# Mutating an antibody Fv against a fungal TUDOR domain protein

Our target was the hypervirulence associated protein TUDOR domain-containing protein from Dikarya.

Target sequence: MCDNKVTDKHENVINPGDYVGTKIRGGMHEGHVEEIIMDQKRAEEVAVKNPPKVRFKNKNGKMVAHNPSTLEINDTQ

Starting Fv, numbered sequentially along each chain: VH: QVQLVQSGAEVKKPGASVKVSCKASGYTFTSYYMHWVRQAPGQGLEWMGRIDPENGIAKYAPRLQDRVTMTRDTSTSTVYMELSSLRSEDTAVYYCARGEEGTGILYWGQGTTVTVSS VL: DVVMTQSPLSLPVTLGQPASISCKSSQSLLNAWGDNALHWFQQRPGQSPRRLIYKASNRDSGVPDRFSGSGSGTDFTLKISRVEAEDVGVYYCMQSLKIQQTFGQGTRLEIK

In silico complex, binder last:
């Protein structure tokens, strides 16, 4: 079985539906994970580079994508 | 009023499995994580895992991952914790506990005593 | 694993006197949101645990104001300004920074 697990900055496995966040200049990107992008074909379809990426809708409604290791899961959300 | 009501006490032999239920009421079942925490006699608290009732995805303590399964039934607002290959050190009170938005574990069930003896 | 170390493990206290419980974590509990992911629970004899304090210093509803929490990063303290008979029990700190949540060993508070 192929293991497509990615982990956050605390080595926690990231799954769809998890609430994640990361600091950015001027605030934070945070939201519920919609997709974990593992391959180049899917990355091109959603216009992200250098998989793996974690894709989620930010609070302002825009889709963002981040490296898994820059994210932190917040299980209280 | 949030209520978490757990199934009754169990006595099991080593090598068996146990499945403990936790019926939730007083809130929207799918909106909050449900955690399981156990306490061996005279010992502290050990987190076992939690399940997201919305999608059924569970995350487990690494030490128990090979033996624990958490599931839920949204039609009855009930979560289940099953522990297999029981050993005497699994004798404990097992609690379900509901998360609270932004603050973590808040509401606890009454506990279920599981005794594993030869 | 994040290790949580409480001291003292046994705390005999005279009624009406203050009590203080220390909790130290093996790593900082400050999360990306600026919260300390550290919480305090009370377990009275024969009862399920009850949360007293969340995010290091926030008292839950219905918790008497004689309970207070403080600290940041790795060092945290629960204080009871005047111990009452109903405070007998075991107190646990717990971290929720990682998904695998871990508790301190517990501090047993007794009236001497």

Every structure and every change in binding here came from prediction, and none was measured.

## Heavy-chain G102L

Carrying heavy-chain G102L, the Fv was predicted to bind worse than the starting design, our baseline. The glycine, in CDR-H3, had made a backbone-to-backbone hydrogen bond with target T76. The leucine variant could not be placed reliably, so crowding near that bond was only a possible explanation.

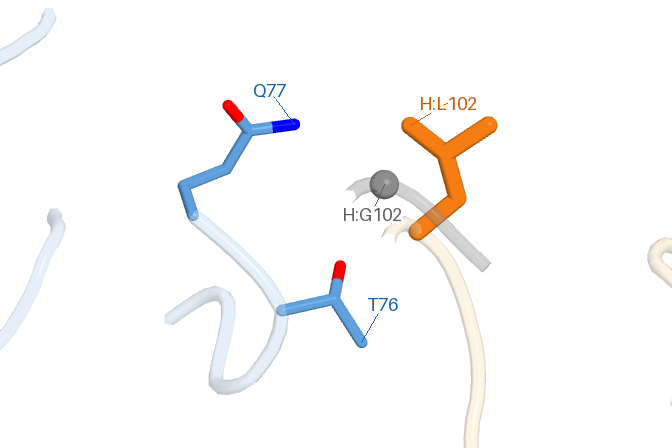
Heavy-chain G102L beside target T76 and Q77, with the old side chain in gray, the new one in orange and target residues in blue. Dashes in these pictures mark polar contacts in a single prediction; some don't hold up in repeat predictions, and the text doesn't count them.

## Heavy-chain T103S and light-chain W33F

The variant with heavy-chain T103S and light-chain W33F was computed to bind far less tightly than the baseline. The threonine had only grazed target T76, but the CDR-L1 tryptophan had lain against target Y19, V20, G21, M28, E30, E72 and N74, and hydrogen-bonded to E30. No dependable structure emerged. The tryptophan looked the likelier loss, although the pair did not separate the two.

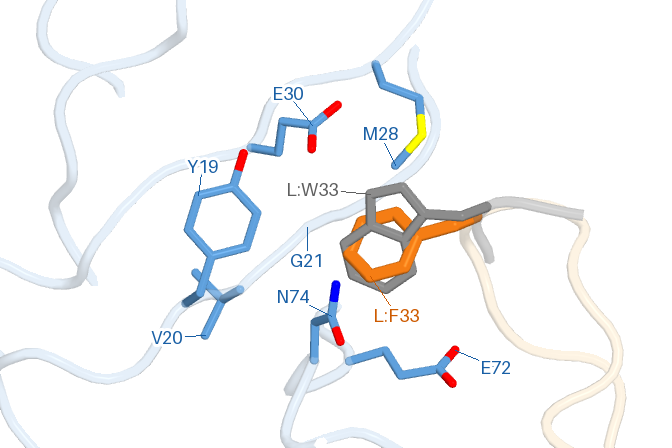
Light-chain W33F among target Y19, V20, G21, M28, E30, E72 and N74.

## Heavy-chain G104L

Heavy-chain G104L weakened predicted binding. This CDR-H3 glycine had hardly reached target T76, and the variant's pose was uncertain, so contacts did not explain the result. The loop may have had little room for a side chain there.

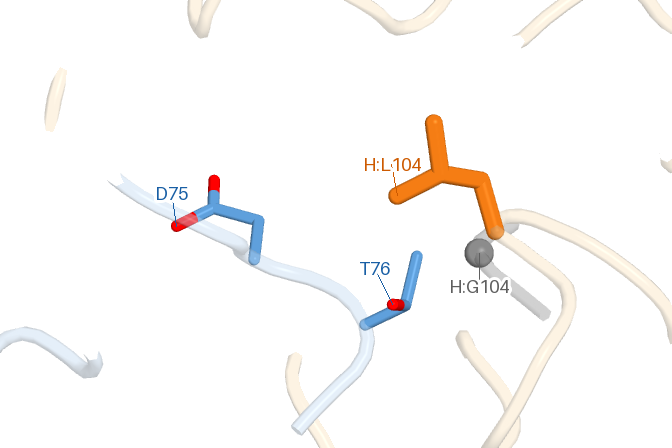
Heavy-chain G104L near target D75 and T76.

## Heavy-chain R50Y and light-chain N31T

The form with heavy-chain R50Y and light-chain N31T was modelled as gripping the target far less tightly. The CDR-H2 arginine had formed salt bridges with target D18 and D75, while the CDR-L1 asparagine had merely brushed target E72. The new complex was poorly defined, but a neutral tyrosine cannot make salt bridges, which made the lost charge the natural suspect.

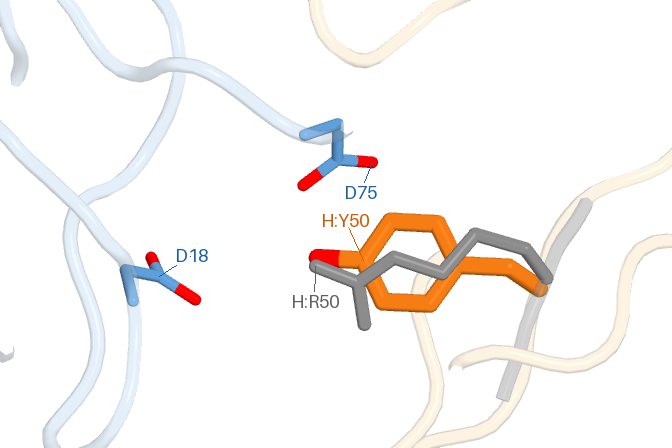
Heavy-chain R50Y, laid onto the baseline's pose, with target D18 and D75.

## Heavy-chain Y33L and light-chain W33F

Applied to the baseline, heavy-chain Y33L and light-chain W33F were about neutral for predicted binding, and were not kept. In CDR-H1, leucine rested against target D75 as tyrosine had. The phenylalanine covered most of the tryptophan's patch, but lost the contact with target E72 and, lacking an indole NH, the hydrogen bond to target E30. Either both mutations mattered little, or their effects cancelled.

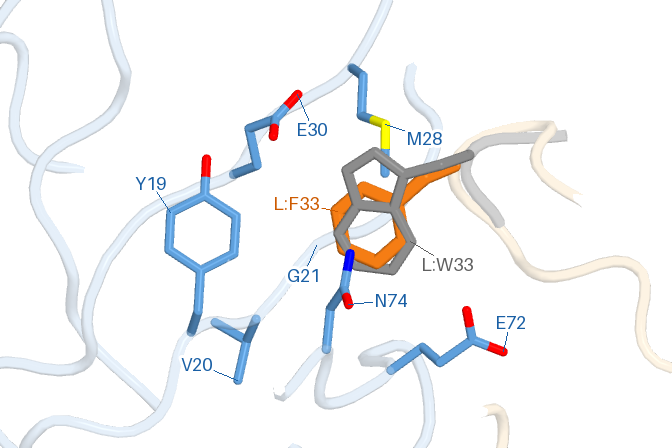
Light-chain W33F against target Y19, V20, G21, M28, E30, E72 and N74.

## Heavy-chain R50Y and G104P

With heavy-chain R50Y and G104P, the Fv was expected to bind far worse than the baseline. No trustworthy pose was found. Again the arginine that had paired with target D18 and D75 was gone, and proline may also have distorted CDR-H3 where glycine had skimmed target T76.

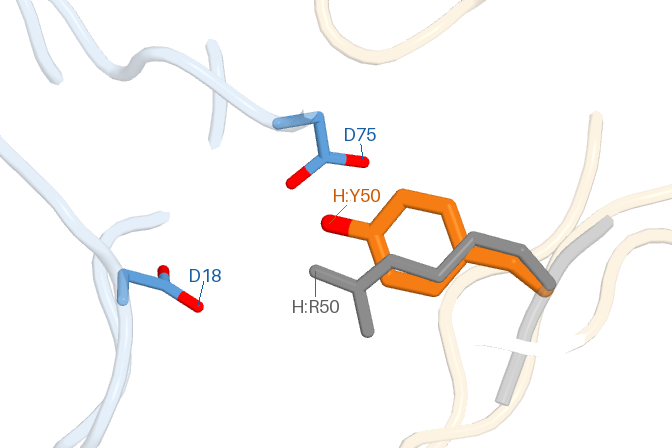
Heavy-chain R50Y, superimposed on the baseline's pose, near target D18 and D75.

## Heavy-chain E101L and light-chain W33K

The heavy-chain E101L, light-chain W33K variant bound far less tightly in the prediction. The glutamate had made only marginal contact with target T76, whereas the tryptophan had covered the broad patch around target Y19 and M28. A flexible, charged lysine was plausibly a poor substitute for a flat ring, though the pose was unresolved and neither mutation was tested alone.

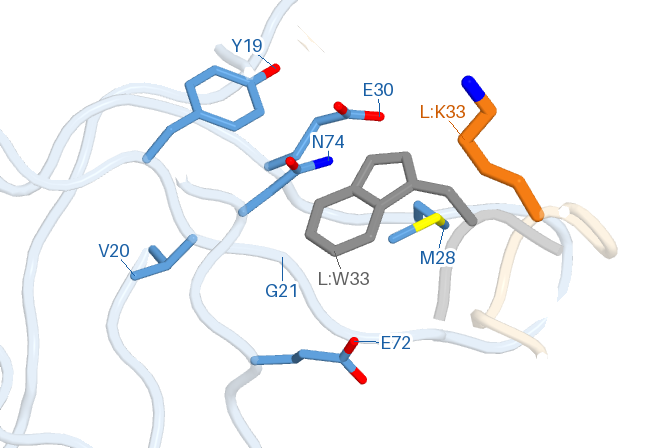
Light-chain W33K, laid onto the baseline's pose, with target Y19, V20, G21, M28, E30, E72 and N74.

## Light-chain W33F and I99S

Light-chain W33F and I99S together greatly weakened computed binding. The CDR-L3 isoleucine had sat against target N12 and I73. A small, polar serine probably gave up that packing just as phenylalanine gave up the hydrogen bond to target E30, but there was no reliable structure to confirm it.

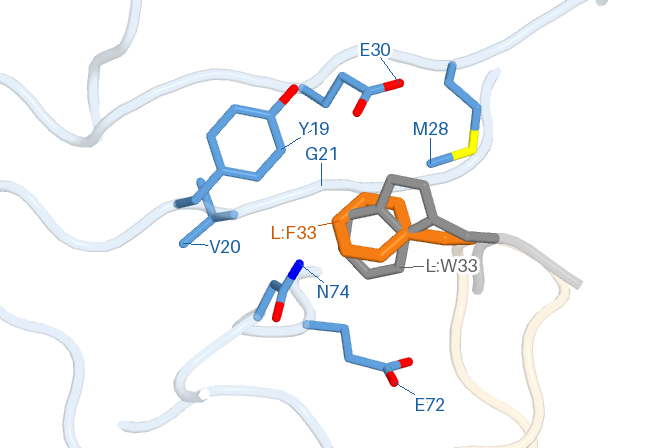
Light-chain W33F beside target Y19, V20, G21, M28, E30, E72 and N74.

## Heavy-chain G102Y

The heavy-chain G102Y form was predicted to hold the target far less tightly. Its placement was too uncertain to show whether the backbone hydrogen bond to target T76 survived. Taken with leucine, tyrosine suggested that this loop accommodated large side chains poorly at that position.

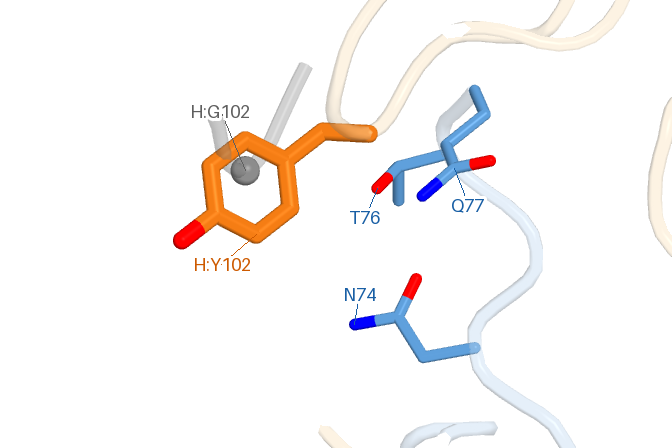
Heavy-chain G102Y near target N74, T76 and Q77.

## Heavy-chain N55D and light-chain N31F

Introduced into the baseline, heavy-chain N55D and light-chain N31F disfavored modelled binding. Both asparagines had lain at the rim, the heavy-chain one by target P16 and G17, the light-chain one by target E72. An added negative charge or a nonpolar ring may have suited this acidic surface poorly, but such faint contacts, with no clear new pose, could not settle it.

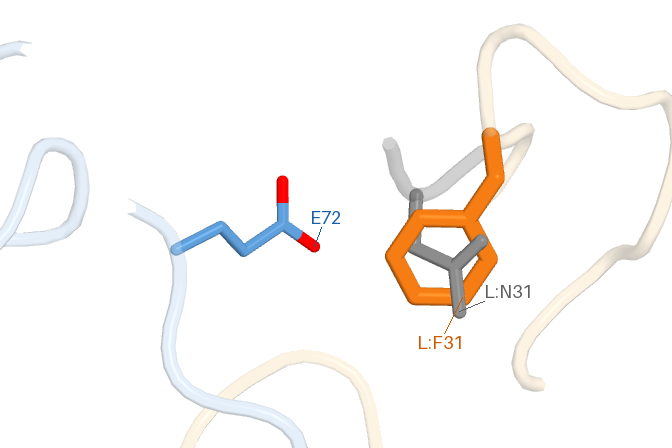
Light-chain N31F, overlaid on the baseline's pose, beside target E72.

## Heavy-chain E100Q

Carrying heavy-chain E100Q, the Fv was predicted to bind much like the baseline. Glutamate and glutamine both only grazed target T76, so this CDR-H3 charge seemed to matter little. The starting design remained our baseline.

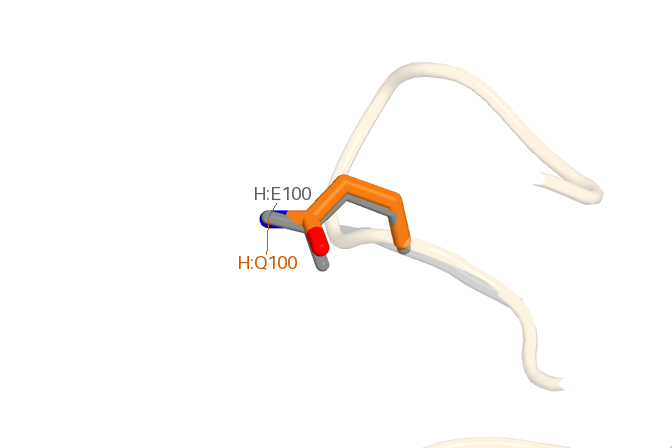
Heavy-chain E100Q, with no target residue close enough to draw.

## Heavy-chain E101P and G102P

The variant with heavy-chain E101P and G102P was computed to bind more tightly, and became the baseline. Where the glutamate had scarcely met target T76, heavy-chain P101 packed against target Q77, and heavy-chain P102 still hydrogen-bonded through its backbone to target T76.

So glycine was not indispensable. Proline is compact and restricts the backbone, and the pair may have held CDR-H3 in a shape suited to the target's C-terminal end. Neither proline could take the credit alone.

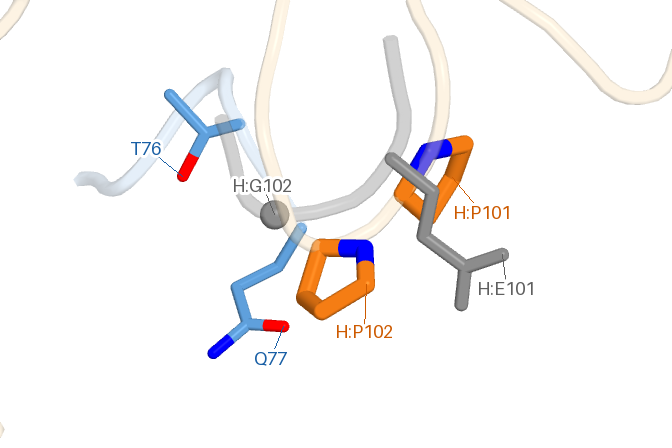
Heavy-chain E101P and G102P with target T76 and Q77.

## Light-chain I99V

Light-chain I99V strengthened predicted binding and was carried forward. Valine touched target N12 and I73 just as isoleucine had, so the contacts alone did not explain the gain. One carbon smaller, but still branched and nonpolar, it may simply have fitted more comfortably.

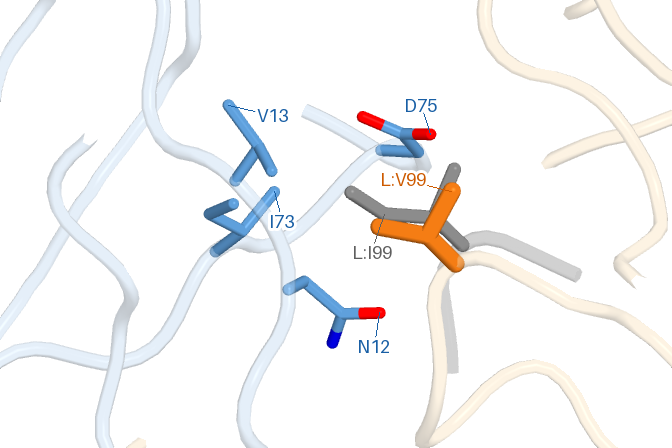
Light-chain I99V among target N12, V13, I73 and D75.

## Heavy-chain Y33L

The heavy-chain Y33L form was modelled as gripping the target more tightly, and it became the baseline. Both residues leaned on target D75, so no new contact accounted for the difference. The result hinted that leucine had earlier offset a cost of light-chain W33F, although the background had changed since then.

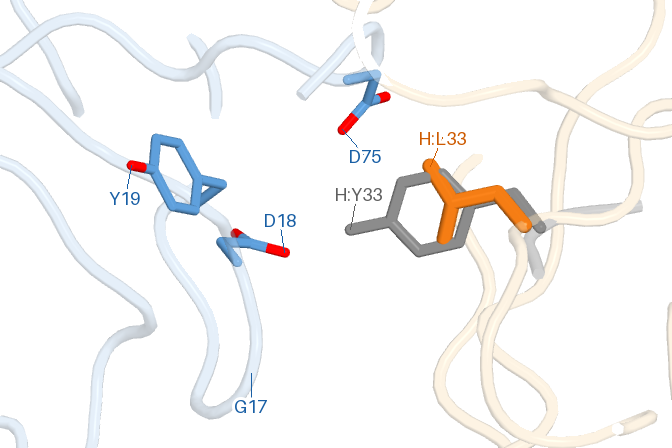
Heavy-chain Y33L near target G17, D18, Y19 and D75.

## Heavy-chain E100Q, revisited

Applied to this newer baseline, heavy-chain E100Q was again about neutral in the prediction. Even next to the prolines, either side chain made only glancing contact with target T76, and the glutamate stayed.

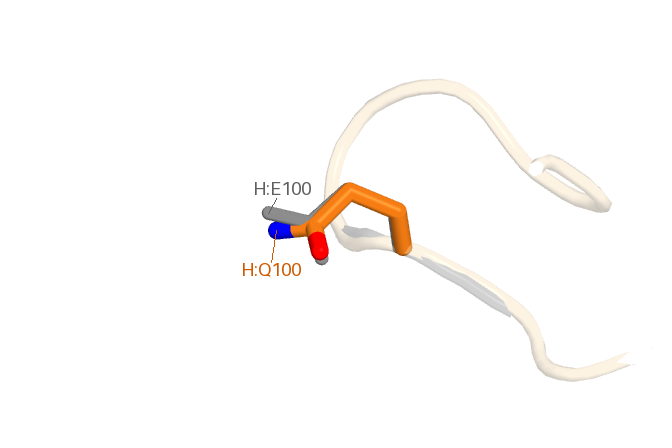
Heavy-chain E100Q, with no target residue near enough to be shown.

## Heavy-chain D52N and G99V

With heavy-chain D52N and G99V, the Fv was expected to bind better than the baseline, and both mutations were kept. The CDR-H3 glycine had made no steady contact, whereas valine packed against target T76. In CDR-H2, asparagine brushed target G17 as aspartate had. The new packing was the visible change, but removing a negative charge near an acidic surface could also have helped.

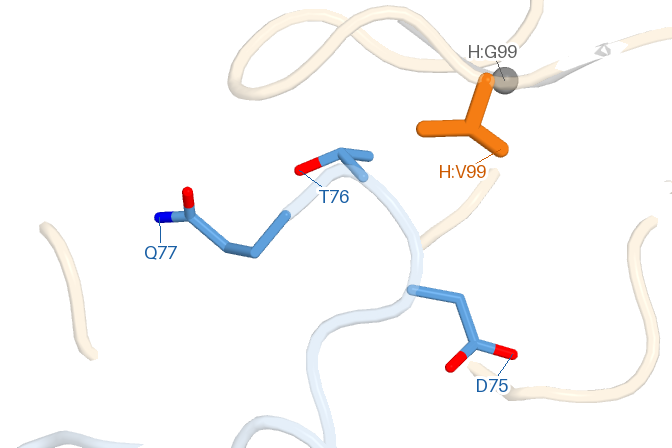
Heavy-chain G99V with target D75, T76 and Q77.

## Heavy-chain P102Y and light-chain N31R

The variant with heavy-chain P102Y and light-chain N31R was predicted to bind less tightly, and was set aside. The tyrosine made a backbone-to-backbone hydrogen bond with target T76 and lay against Q77. Where asparagine had just skimmed target E72 and N74, arginine packed against E72 and hydrogen-bonded to target N74 and T76.

Elsewhere, however, heavy-chain P101 lost its packing with target Q77, and light-chain A32 lost its packing with target E72. The larger side chains appeared to gain contacts at their neighbors' expense.

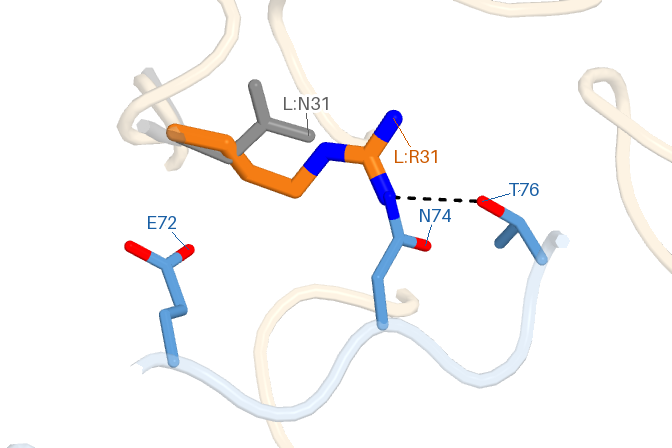
Light-chain N31R beside target E72, N74 and T76.

## Light-chain V99Y

Light-chain V99Y weakened computed binding, so valine stayed. Tyrosine still met target N12 but lost target I73, suggesting that its ring was too large to sit where valine had.

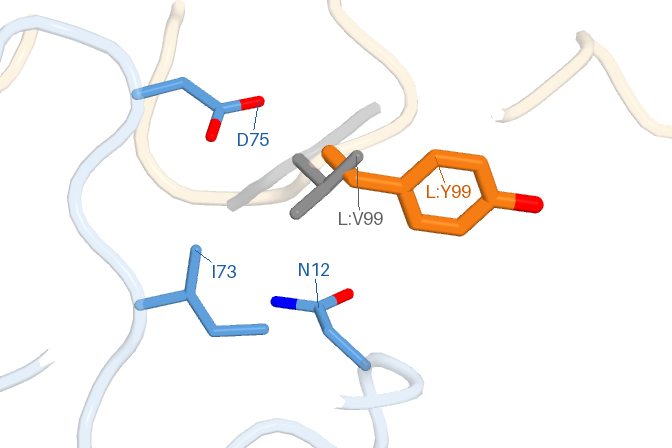
Light-chain V99Y near target N12, I73 and D75.

## The resulting Fv and what the target wanted

The best design carried heavy-chain Y33L, D52N, G99V, E101P and G102P, together with light-chain I99V. It was predicted to bind far better than the start, with a confidently modelled interface.

Final sequence: VH: QVQLVQSGAEVKKPGASVKVSCKASGYTFTSYLMHWVRQAPGQGLEWMGRINPENGIAKYAPRLQDRVTMTRDTSTSTVYMELSSLRSEDTAVYYCARVEPPTGILYWGQGTTVTVSS VL: DVVMTQSPLSLPVTLGQPASISCKSSQSLLNAWGDNALHWFQQRPGQSPRRLIYKASNRDSGVPDRFSGSGSGTDFTLKISRVEAEDVGVYYCMQSLKVQQTFGQGTRLEIK

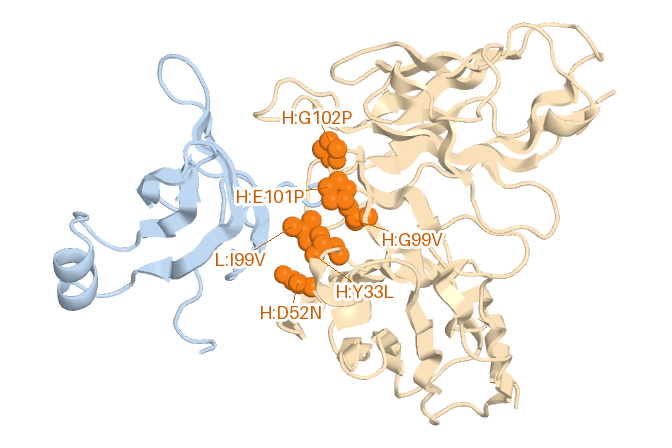
The whole final complex, with the target in pale blue, the Fv in pale orange and the side chains that differ from the start as orange spheres.

So what did the predictions favor? First, they favored positive charge facing the target's aspartates. Heavy-chain R50 paired with target D18 and D75, and heavy-chain K59 paired with D18 while hydrogen-bonding to the backbone of target V13. Around them, heavy-chain N55 bonded to the backbone of target P16, heavy-chain I57 met target N15, and leucine outdid tyrosine at heavy-chain position 33, against target D75.

Second, they favored a broad aromatic ring at light-chain position 33, lying across the target's strands, with tryptophan adding a hydrogen bond to target E30. Beside it, light-chain A32 held target E72. In CDR-L3, light-chain L97 and K98 rested on target H10, and position 99 did best with a small, branched, nonpolar valine against target N12 and I73.

Third, they favored compact side chains in CDR-H3 along target T76 and Q77. Heavy-chain V99 and P101 supplied the packing, and the backbones of heavy-chain P102 and T103 supplied hydrogen bonds.

The predictions argued against bulk at heavy-chain positions 102 and 104 and at light-chain position 99. They also argued against giving up the charge of heavy-chain R50 or the ring of light-chain W33, although that evidence came only from paired mutations.